Mutating an antibody Fv against a DUF2635 domain protein

The target is a DUF2635 domain-containing protein from Methylophaga thiooxydans.

Target sequence: MPDRIFIKPAKQAVNVRKLRGGLLNQHGEYVPREVYYLKRIKDGDAIELTSDADIKKALAKAKTDAKKAVAAKPTDSTDKDA

Starting Fv, with VH and VL each numbered sequentially: VH: DVKLVESGGGLVKLGGSLKLSCAASGFTVSDYKMSWVRQTPEKRLELVAVISKITGVTYYPDTVKGRFTISRDNAQNTLYLQMSSLKSEDTALYYCARTDDAYDYDIYYWGQGTTLTVSS VL: DVVMTQTPLSLPVSLGDQASISCRSSQSLVLFEDDTELHWYLQKPGQSPKLLIYKVSNRASGVPDRFSGSGSGTDFTLKISRVEAEDLGVYFCSQDYSISETFGGGTKLEIK

Predicted starting complex, target first:
Amino acid sequence: MPDRIFIKPAKQAVNVRKLRGGLLNQHGEYVPREVYYLKRIKDGDAIELTSDADIKKALAKAKTDAKKAVAAKPTDSTDKDA
Amino acid sequence: DVKLVESGGGLVKLGGSLKLSCAASGFTVSDYKMSWVRQTPEKRLELVAVISKITGVTYYPDTVKGRFTISRDNAQNTLYLQMSSLKSEDTALYYCARTDDAYDYDIYYWGQGTTLTVSS
Amino acid sequence: DVVMTQTPLSLPVSLGDQASISCRSSQSLVLFEDDTELHWYLQKPGQSPKLLIYKVSNRASGVPDRFSGSGSGTDFTLKISRVEAEDLGVYFCSQDYSISETFGGGTKLEIK
Repeated sequence: MPDRIFIKPAKQAVNVRKLRGGLLNQHGEYVPREVYYLKRIKDGDAIELTSDADIKKALAKAKTDAKKAVAAKPTDSTDKDA
Repeated sequence: DVKLVESGGGLVKLGGSLKLSCAASGFTVSDYKMSWVRQTPEKRLELVAVISKITGVTYYPDTVKGRFTISRDNAQNTLYLQMSSLKSEDTALYYCARTDDAYDYDIYYWGQGTTLTVSS
Repeated sequence: DVVMTQTPLSLPVSLGDQASISCRSSQSLVLFEDDTELHWYLQKPGQSPKLLIYKVSNRASGVPDRFSGSGSGTDFTLKISRVEAEDLGVYFCSQDYSISETFGGGTKLEIK
């Protein structure tokens, strides 16, 4: 019984909240198999990846983007969001 | 001017099949989560099928899983419900329904419904 | 499988009365601090259902402020401060917390 699923936002700019806080990684991540995340798939805001190859590819992209984000400090002013 | 018009209902024998249609106007069917909701003769409301926006992922409750199939045709802007192995408890008024993102995916638009009667 | 229980099944009123309808869920509907997945629909005679209140207390577009919703966790109430003729019909609560949305059995608001 897999207690985790791998999901990503359906589109690159779509933000999906995580139950514990924060946003789902744009390339995807493992999350608990919870009704909340299953409903994001049912709504069309998230896509489940089930192929080991696809998941490994997504994890590699997420790792690369995390390294780039640390190296490039963005402007911290985002006054349009709540 | 969002409009949903269901059709294809009728009288069907036990174990039979029927396909319902929902003609949509004022929006593109693939841009929204779409549902079929039925109202039984006892007036109870039951979700029977969902198709996700964009990706087309489908969901069915256990009562109809394996017997009902939701689909859409973007060229005709139409939602479908294919029903098979019909049972007496499938007798109901069937609504085509669309969510609205402004109400955080709550069903907001409902058609007028089309009636399925399953006879023995 | 979330069971929604409405009371009363029938609520006869005079025009101008206050009305109160109860809905209980078999489990908590709280998803986030700002997201409790309890909604109310009104089905007027001869019409399809129409969204009335979403997420406990938020009125849908065009819904008069005489309608108010309240509640927490598993116990919810819809109130109508002064019933008008156009308010008559069957009220349904629903939950969208679980994978399958489910509805209460309905409360018929009718003239006594």

All structures and effects on binding described here come from computer prediction, not from experiment.

Round 1. VL D34R and D96Y replace two aspartates. In the starting design, our first reference, Asp34 forms a salt bridge with target Arg17, while Asp96 forms one with target Lys39 and hydrogen-bonds to it through the backbone. The variant ranks worse. It has no reliable placement on the target, plausibly because both basic residues lose their acidic partners.

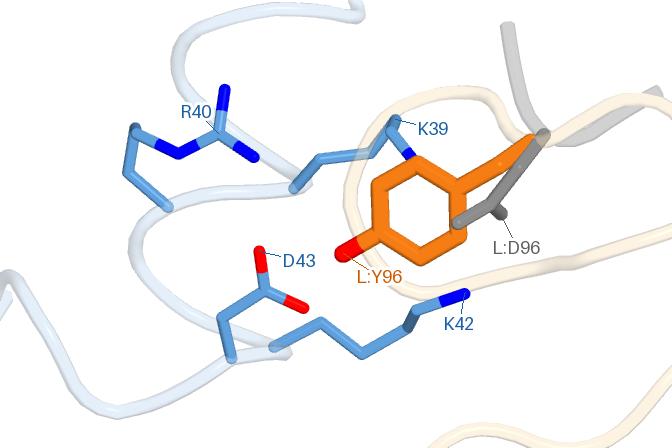
VL D96Y overlaid on the earlier pose near target Lys39, Arg40, Lys42 and Asp43, with the old side chain gray, the new one orange and target residues blue. Dashes in these pictures mark polar contacts in a single prediction; the description keeps to bonds found in a majority of the models.

Round 2. VH T55D changes a residue resting on target Ile47, VL D34A removes Arg17's partner, and VL S98T alters a serine grazing target Val35 and Lys39. Together they are predicted to impair binding. The pose becomes uncertain; a charge beside hydrophobic Ile47 or the missing salt bridge could be responsible.

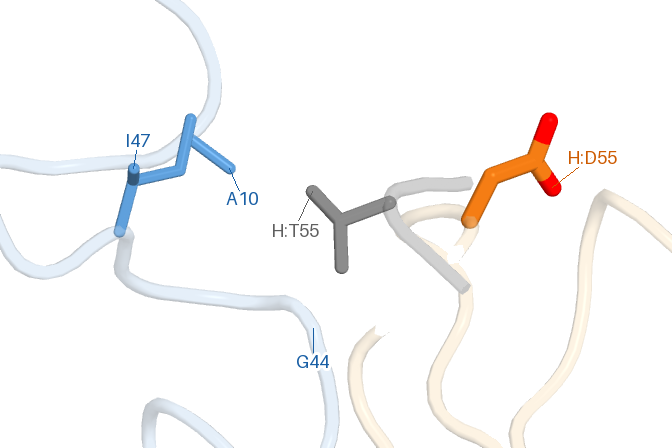
VH T55D overlaid on the earlier pose near target Ala10, Gly44 and Ile47.

Round 3. VH T55Q accompanies VL F32A and I99L. Thr55 touches target Ile47, Phe32 lies against Arg17, Leu19 and Tyr36, and Ile99 contacts Leu38 and Lys39, with a backbone hydrogen bond to Lys42. The modelled interface improves greatly, and this becomes the reference. Gln55 stays on Ile47, Ala32 keeps only Tyr36, and Leu99 adds packing on Lys42. VL Leu31 gains Val35 and Lys39, and VL Asp96 gains a salt bridge to Lys42. The light chain may sit more snugly on the target helix, though no single mutation can be credited.

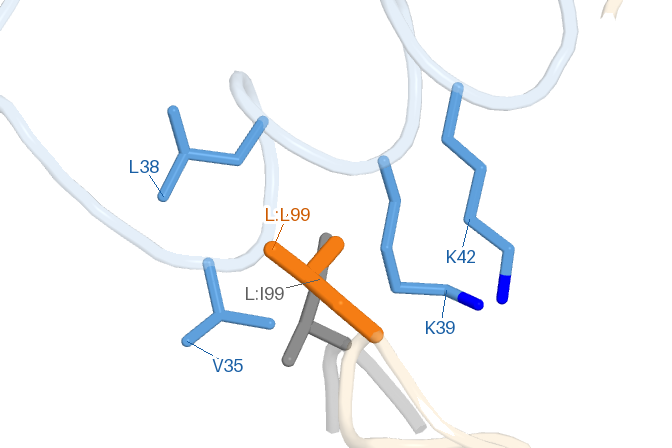
VL I99L with target Val35, Leu38, Lys39 and Lys42.

Round 4. VH I54M replaces a contact with target Lys11, and VL L99V shortens the leucine lying on Leu38, Lys39 and Lys42. The result is a large predicted loss. Met54 still meets Lys11, but Val99 no longer reaches Lys39. Thinner packing may contribute, although the methionine cannot be ruled out.

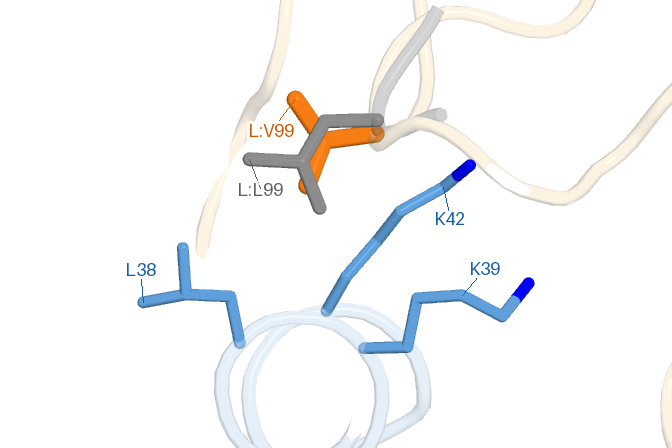
VL L99V with target Leu38, Lys39 and Lys42.

Round 5. VH V50Q and Q55L change residues that pack against target Lys42 and Ile47, respectively. This pair ranks far worse. No dependable pose emerges. Leucine should suit Ile47 chemically, so one suspect is the larger, polar Gln50 crowding Lys42.

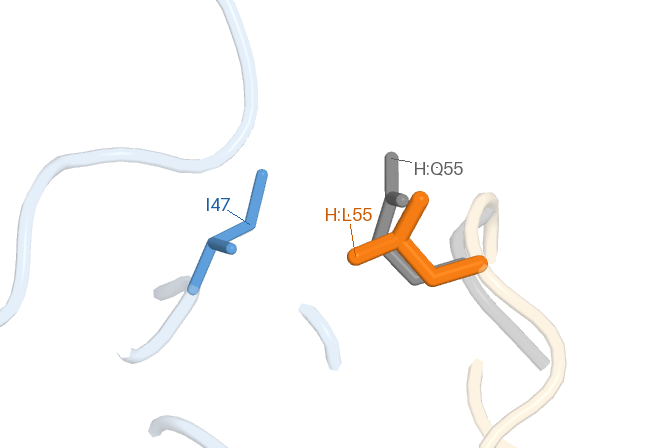
VH Q55L beside target Ile47.

Round 6. VH K33V removes a lysine that pairs with target Asp43 but sits near the like-charged Lys42, and VL S100T changes a serine skimming Lys42. Predicted binding is essentially unchanged, and the reference stays. Val33 packs on Asp43, while Thr100 makes no lasting contact. Relief of repulsion may offset the lost salt bridge, helped by new CDR-H2 contacts with target Lys42, Asp43 and Glu48.

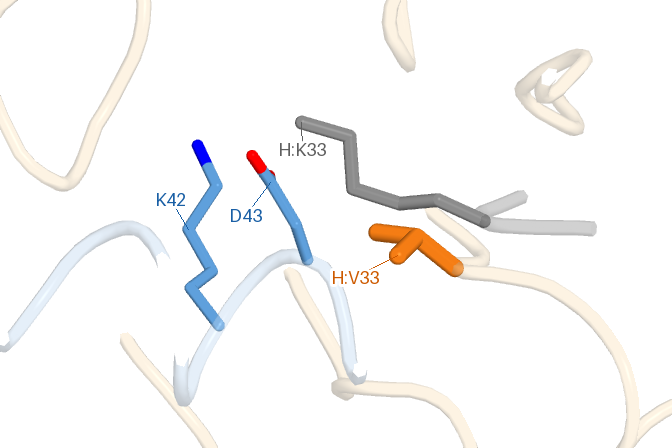
VH K33V with target Lys42 and Asp43.

Round 7. VH S52V, K53H and Q55W all fall in CDR-H2. Ser52 lightly contacts target Ile41 through Gly44, Lys53 rests on Gly44 and forms a salt bridge with Asp45, and Gln55 touches Ile47. The modelled interface deteriorates sharply. The Fv cannot be placed with confidence, perhaps because bulk is added in a close-fitting loop while mostly neutral histidine replaces a positive charge.

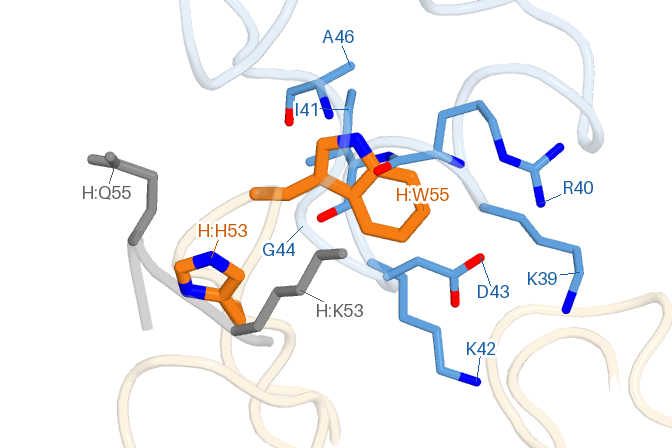
VH K53H and Q55W overlaid on the earlier pose near target Lys39 through Gly44 and Ala46.

Round 8. VH K53Y and Y105N alter two partners of target Asp45. Lys53 supplies the salt bridge, while Tyr105 in CDR-H3 hydrogen-bonds to Asp45 and packs against it and Asp43. A large predicted loss follows. The pose is unresolved, as might be expected when an acidic patch loses both a countercharge and its aromatic cover.

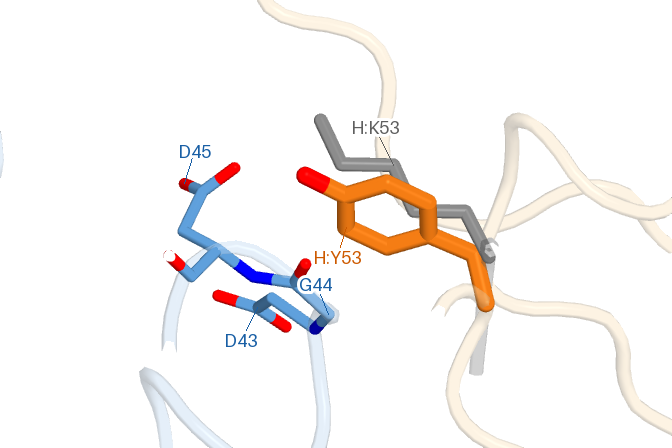
VH K53Y overlaid on the earlier pose near target Asp43, Gly44 and Asp45.

Round 9. VH S52L and I54L put leucines in place of the serine near target Ile41 through Gly44 and the isoleucine on Lys11. The design ranks far worse. Its placement is again unreliable. Since I54L changes shape but not size, crowding at position 52 seems the likelier cause.

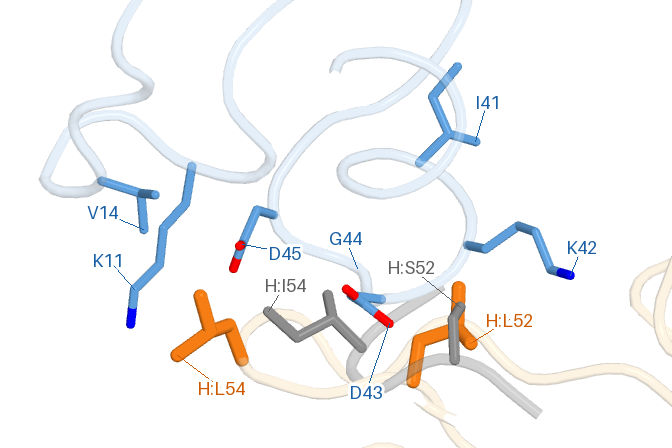
VH S52L and I54L with target Lys11, Val14 and Ile41 through Asp45.

Round 10. VL A32G, Y97S and S100D change an alanine on target Tyr36, a tyrosine brushing Val35 and Lys39, and a serine brushing Lys42. They are predicted to impair binding. Gly32 loses Tyr36 and only grazes Leu19, Ser97 grazes Val35, and Asp100 finds no steady partner. VL Leu99 also loses Lys39. Reduced packing on the helix probably outweighs a new salt bridge from VL Glu37 to Lys39.

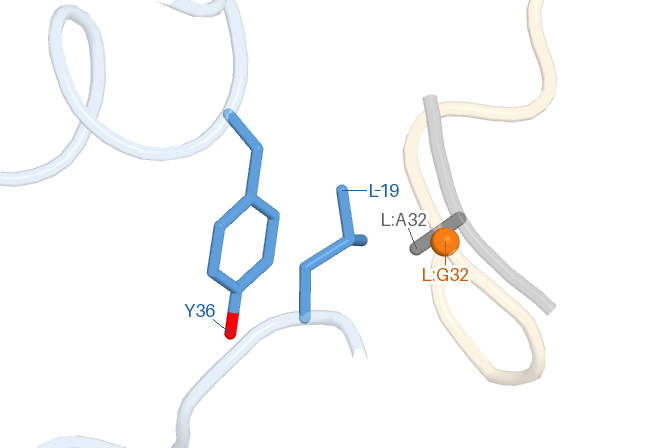
VL A32G with target Leu19 and Tyr36.

Round 11. VH T99S and A102R change CDR-H3 residues that have no consistent contact with the target. The variant ranks better and becomes the reference. Neither new residue makes steady contact either. Elsewhere, VL Glu37 pairs with target Lys39 and VH Ser52 packs on Lys42, while VH Val50 leaves Lys42 and VL Asp96 approaches the like-charged Asp43. The effect appears indirect, and the contacts do not clearly explain it.

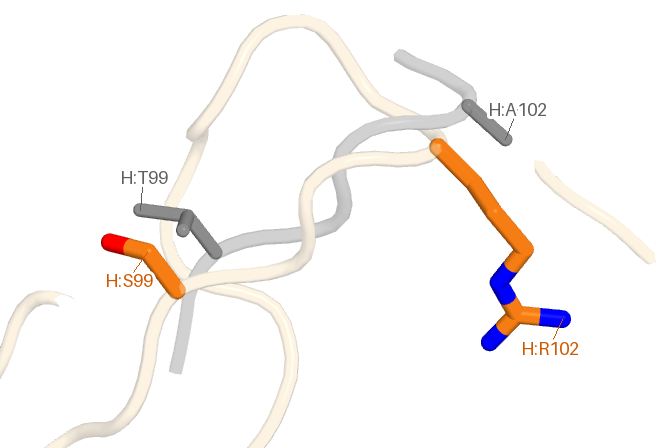
VH T99S and A102R, with no target residue close enough to be drawn.

Round 12. VH S52D, I54R and Y105Q replace residues contacting target Lys42, Lys11 and the Asp43/Asp45 pair, respectively. Predicted binding is severely impaired. No trustworthy pose remains. Arginine may repel Lys11, aspartate may fit poorly so near Asp43, and glutamine lacks tyrosine's broad packing surface.

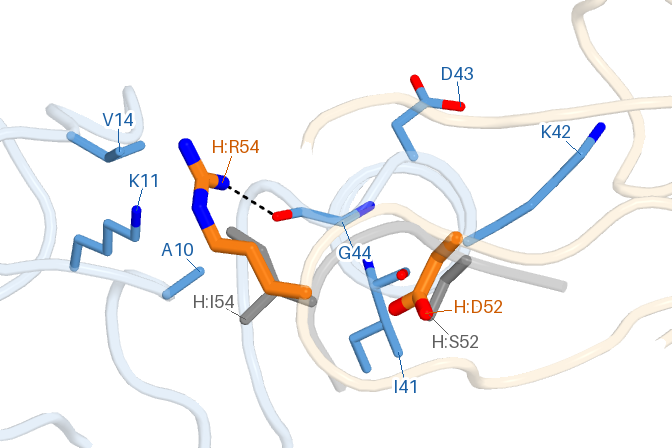
VH I54R and S52D with target Ala10, Lys11, Val14 and Ile41 through Gly44.

Round 13. VH S52I enlarges the serine on target Lys42, while VL A32G and S100A trim residues against Tyr36 and at the edge of Lys42. The outcome is a large predicted loss. The pose is uncertain. A32G retained a pose in round 10, which points tentatively to bulk at VH position 52.

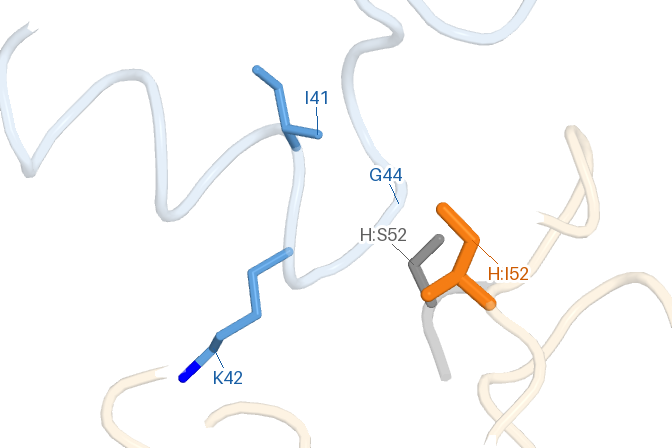
VH S52I with target Ile41, Lys42 and Gly44.

Round 14. VH D106A removes a CDR-H3 charge with no steady target contact, and VL E101D shortens a glutamate that only skims target Lys42. The modelled interface improves, making this the reference. Ala106 remains out of contact, but Asp101 forms a salt bridge with Lys42. VH Lys33 and Val50 now pack on that lysine, and VH Gln55 hydrogen-bonds to the backbone of target Glu48. The shorter acid may position its charge better, though D106A could also contribute.

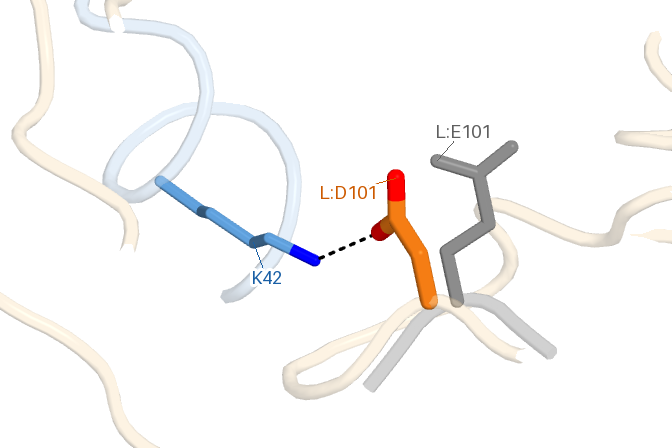
VL E101D beside target Lys42.

Round 15. VH S52N and Q55R replace the serine on target Lys42 and the glutamine that touches Ile47 and bonds to the Glu48 backbone. The pair ranks worse. Asn52 trades Lys42 for packing on Gly44 and a hydrogen bond to the Ile41 backbone. Arg55 keeps Ile47 but loses the Glu48 bond, and VH Ile54 loses target Ala10. The new contacts apparently fail to repay those lost.

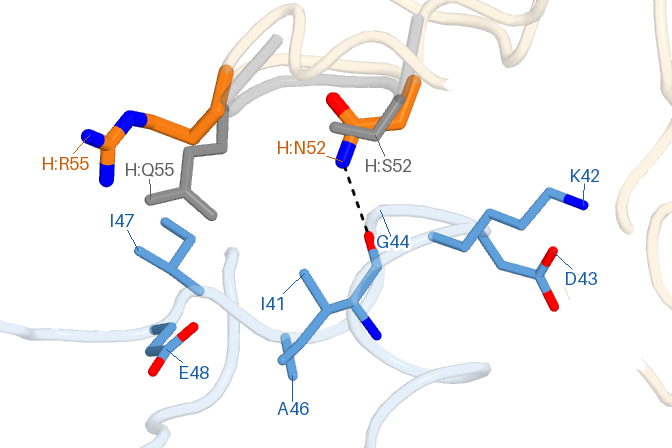
VH S52N and Q55R with target Ile41 through Gly44 and Ala46 through Glu48.

Round 16. VL Y97L and L99D replace a tyrosine on target Val35 and a leucine whose contact is now a backbone hydrogen bond to Lys42. The modelled interface deteriorates greatly. Leu97 keeps Val35 and both new residues make backbone hydrogen bonds with Lys42, yet VH Lys33, Val50 and Ser52 all stop packing on it. Disturbing the pocket around this lysine is a likely reason.

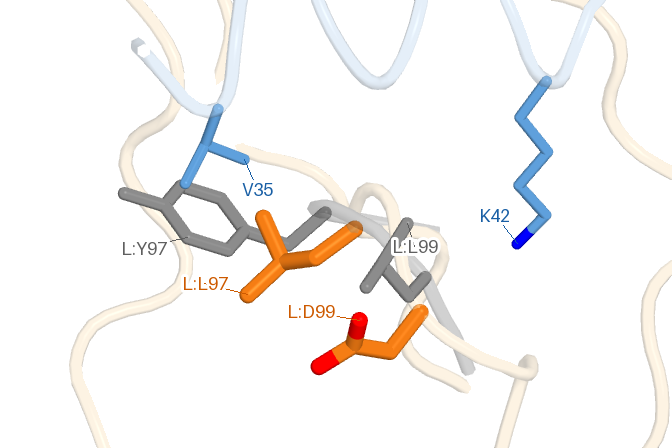
VL L99D and Y97L with target Val35 and Lys42.

The best design overall comes from round 14. It carries VH T55Q, T99S, A102R and D106A with VL F32A, I99L and E101D, ranks far better than the start, and has a confidently predicted interface.

Final Fv: VH: DVKLVESGGGLVKLGGSLKLSCAASGFTVSDYKMSWVRQTPEKRLELVAVISKIQGVTYYPDTVKGRFTISRDNAQNTLYLQMSSLKSEDTALYYCARSDDRYDYAIYYWGQGTTLTVSS VL: DVVMTQTPLSLPVSLGDQASISCRSSQSLVLAEDDTELHWYLQKPGQSPKLLIYKVSNRASGVPDRFSGSGSGTDFTLKISRVEAEDLGVYFCSQDYSLSDTFGGGTKLEIK

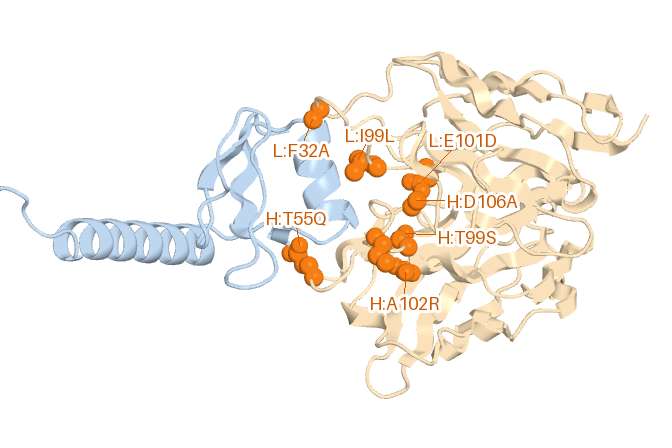
The final complex, with the target pale blue, the binder pale orange and side chains that differ from the start as orange spheres.

The predictions favor a binder that encloses target Lys42, packing against it with VH Val50, Ser52 and Tyr59 and meeting its charge with VL Asp96 and Asp101. Target Lys39 likewise suits acids, here VL Glu37 and Asp96. Target Asp45 suits a positive charge and an aromatic hydrogen-bond donor, VH Lys53 and Tyr105, whereas the lysine facing Asp43, VH Lys33, appears replaceable.

Around these charges, the predictions favor nonpolar contact from VL Leu31, Ala32 and Tyr97 on target Val35 and Tyr36, and from VH Ile54 on Ala10 and Lys11. Glutamine at VH 55 can both touch Ile47 and bond to the Glu48 backbone, and leucine is the best-supported choice at VL 99. Avoid enlarging VH Ser52, removing the partners of Lys39 or Asp45, reducing VL 32 to glycine, or putting valine or aspartate at VL 99. Because every round combines mutations, these preferences for individual residues remain inferences.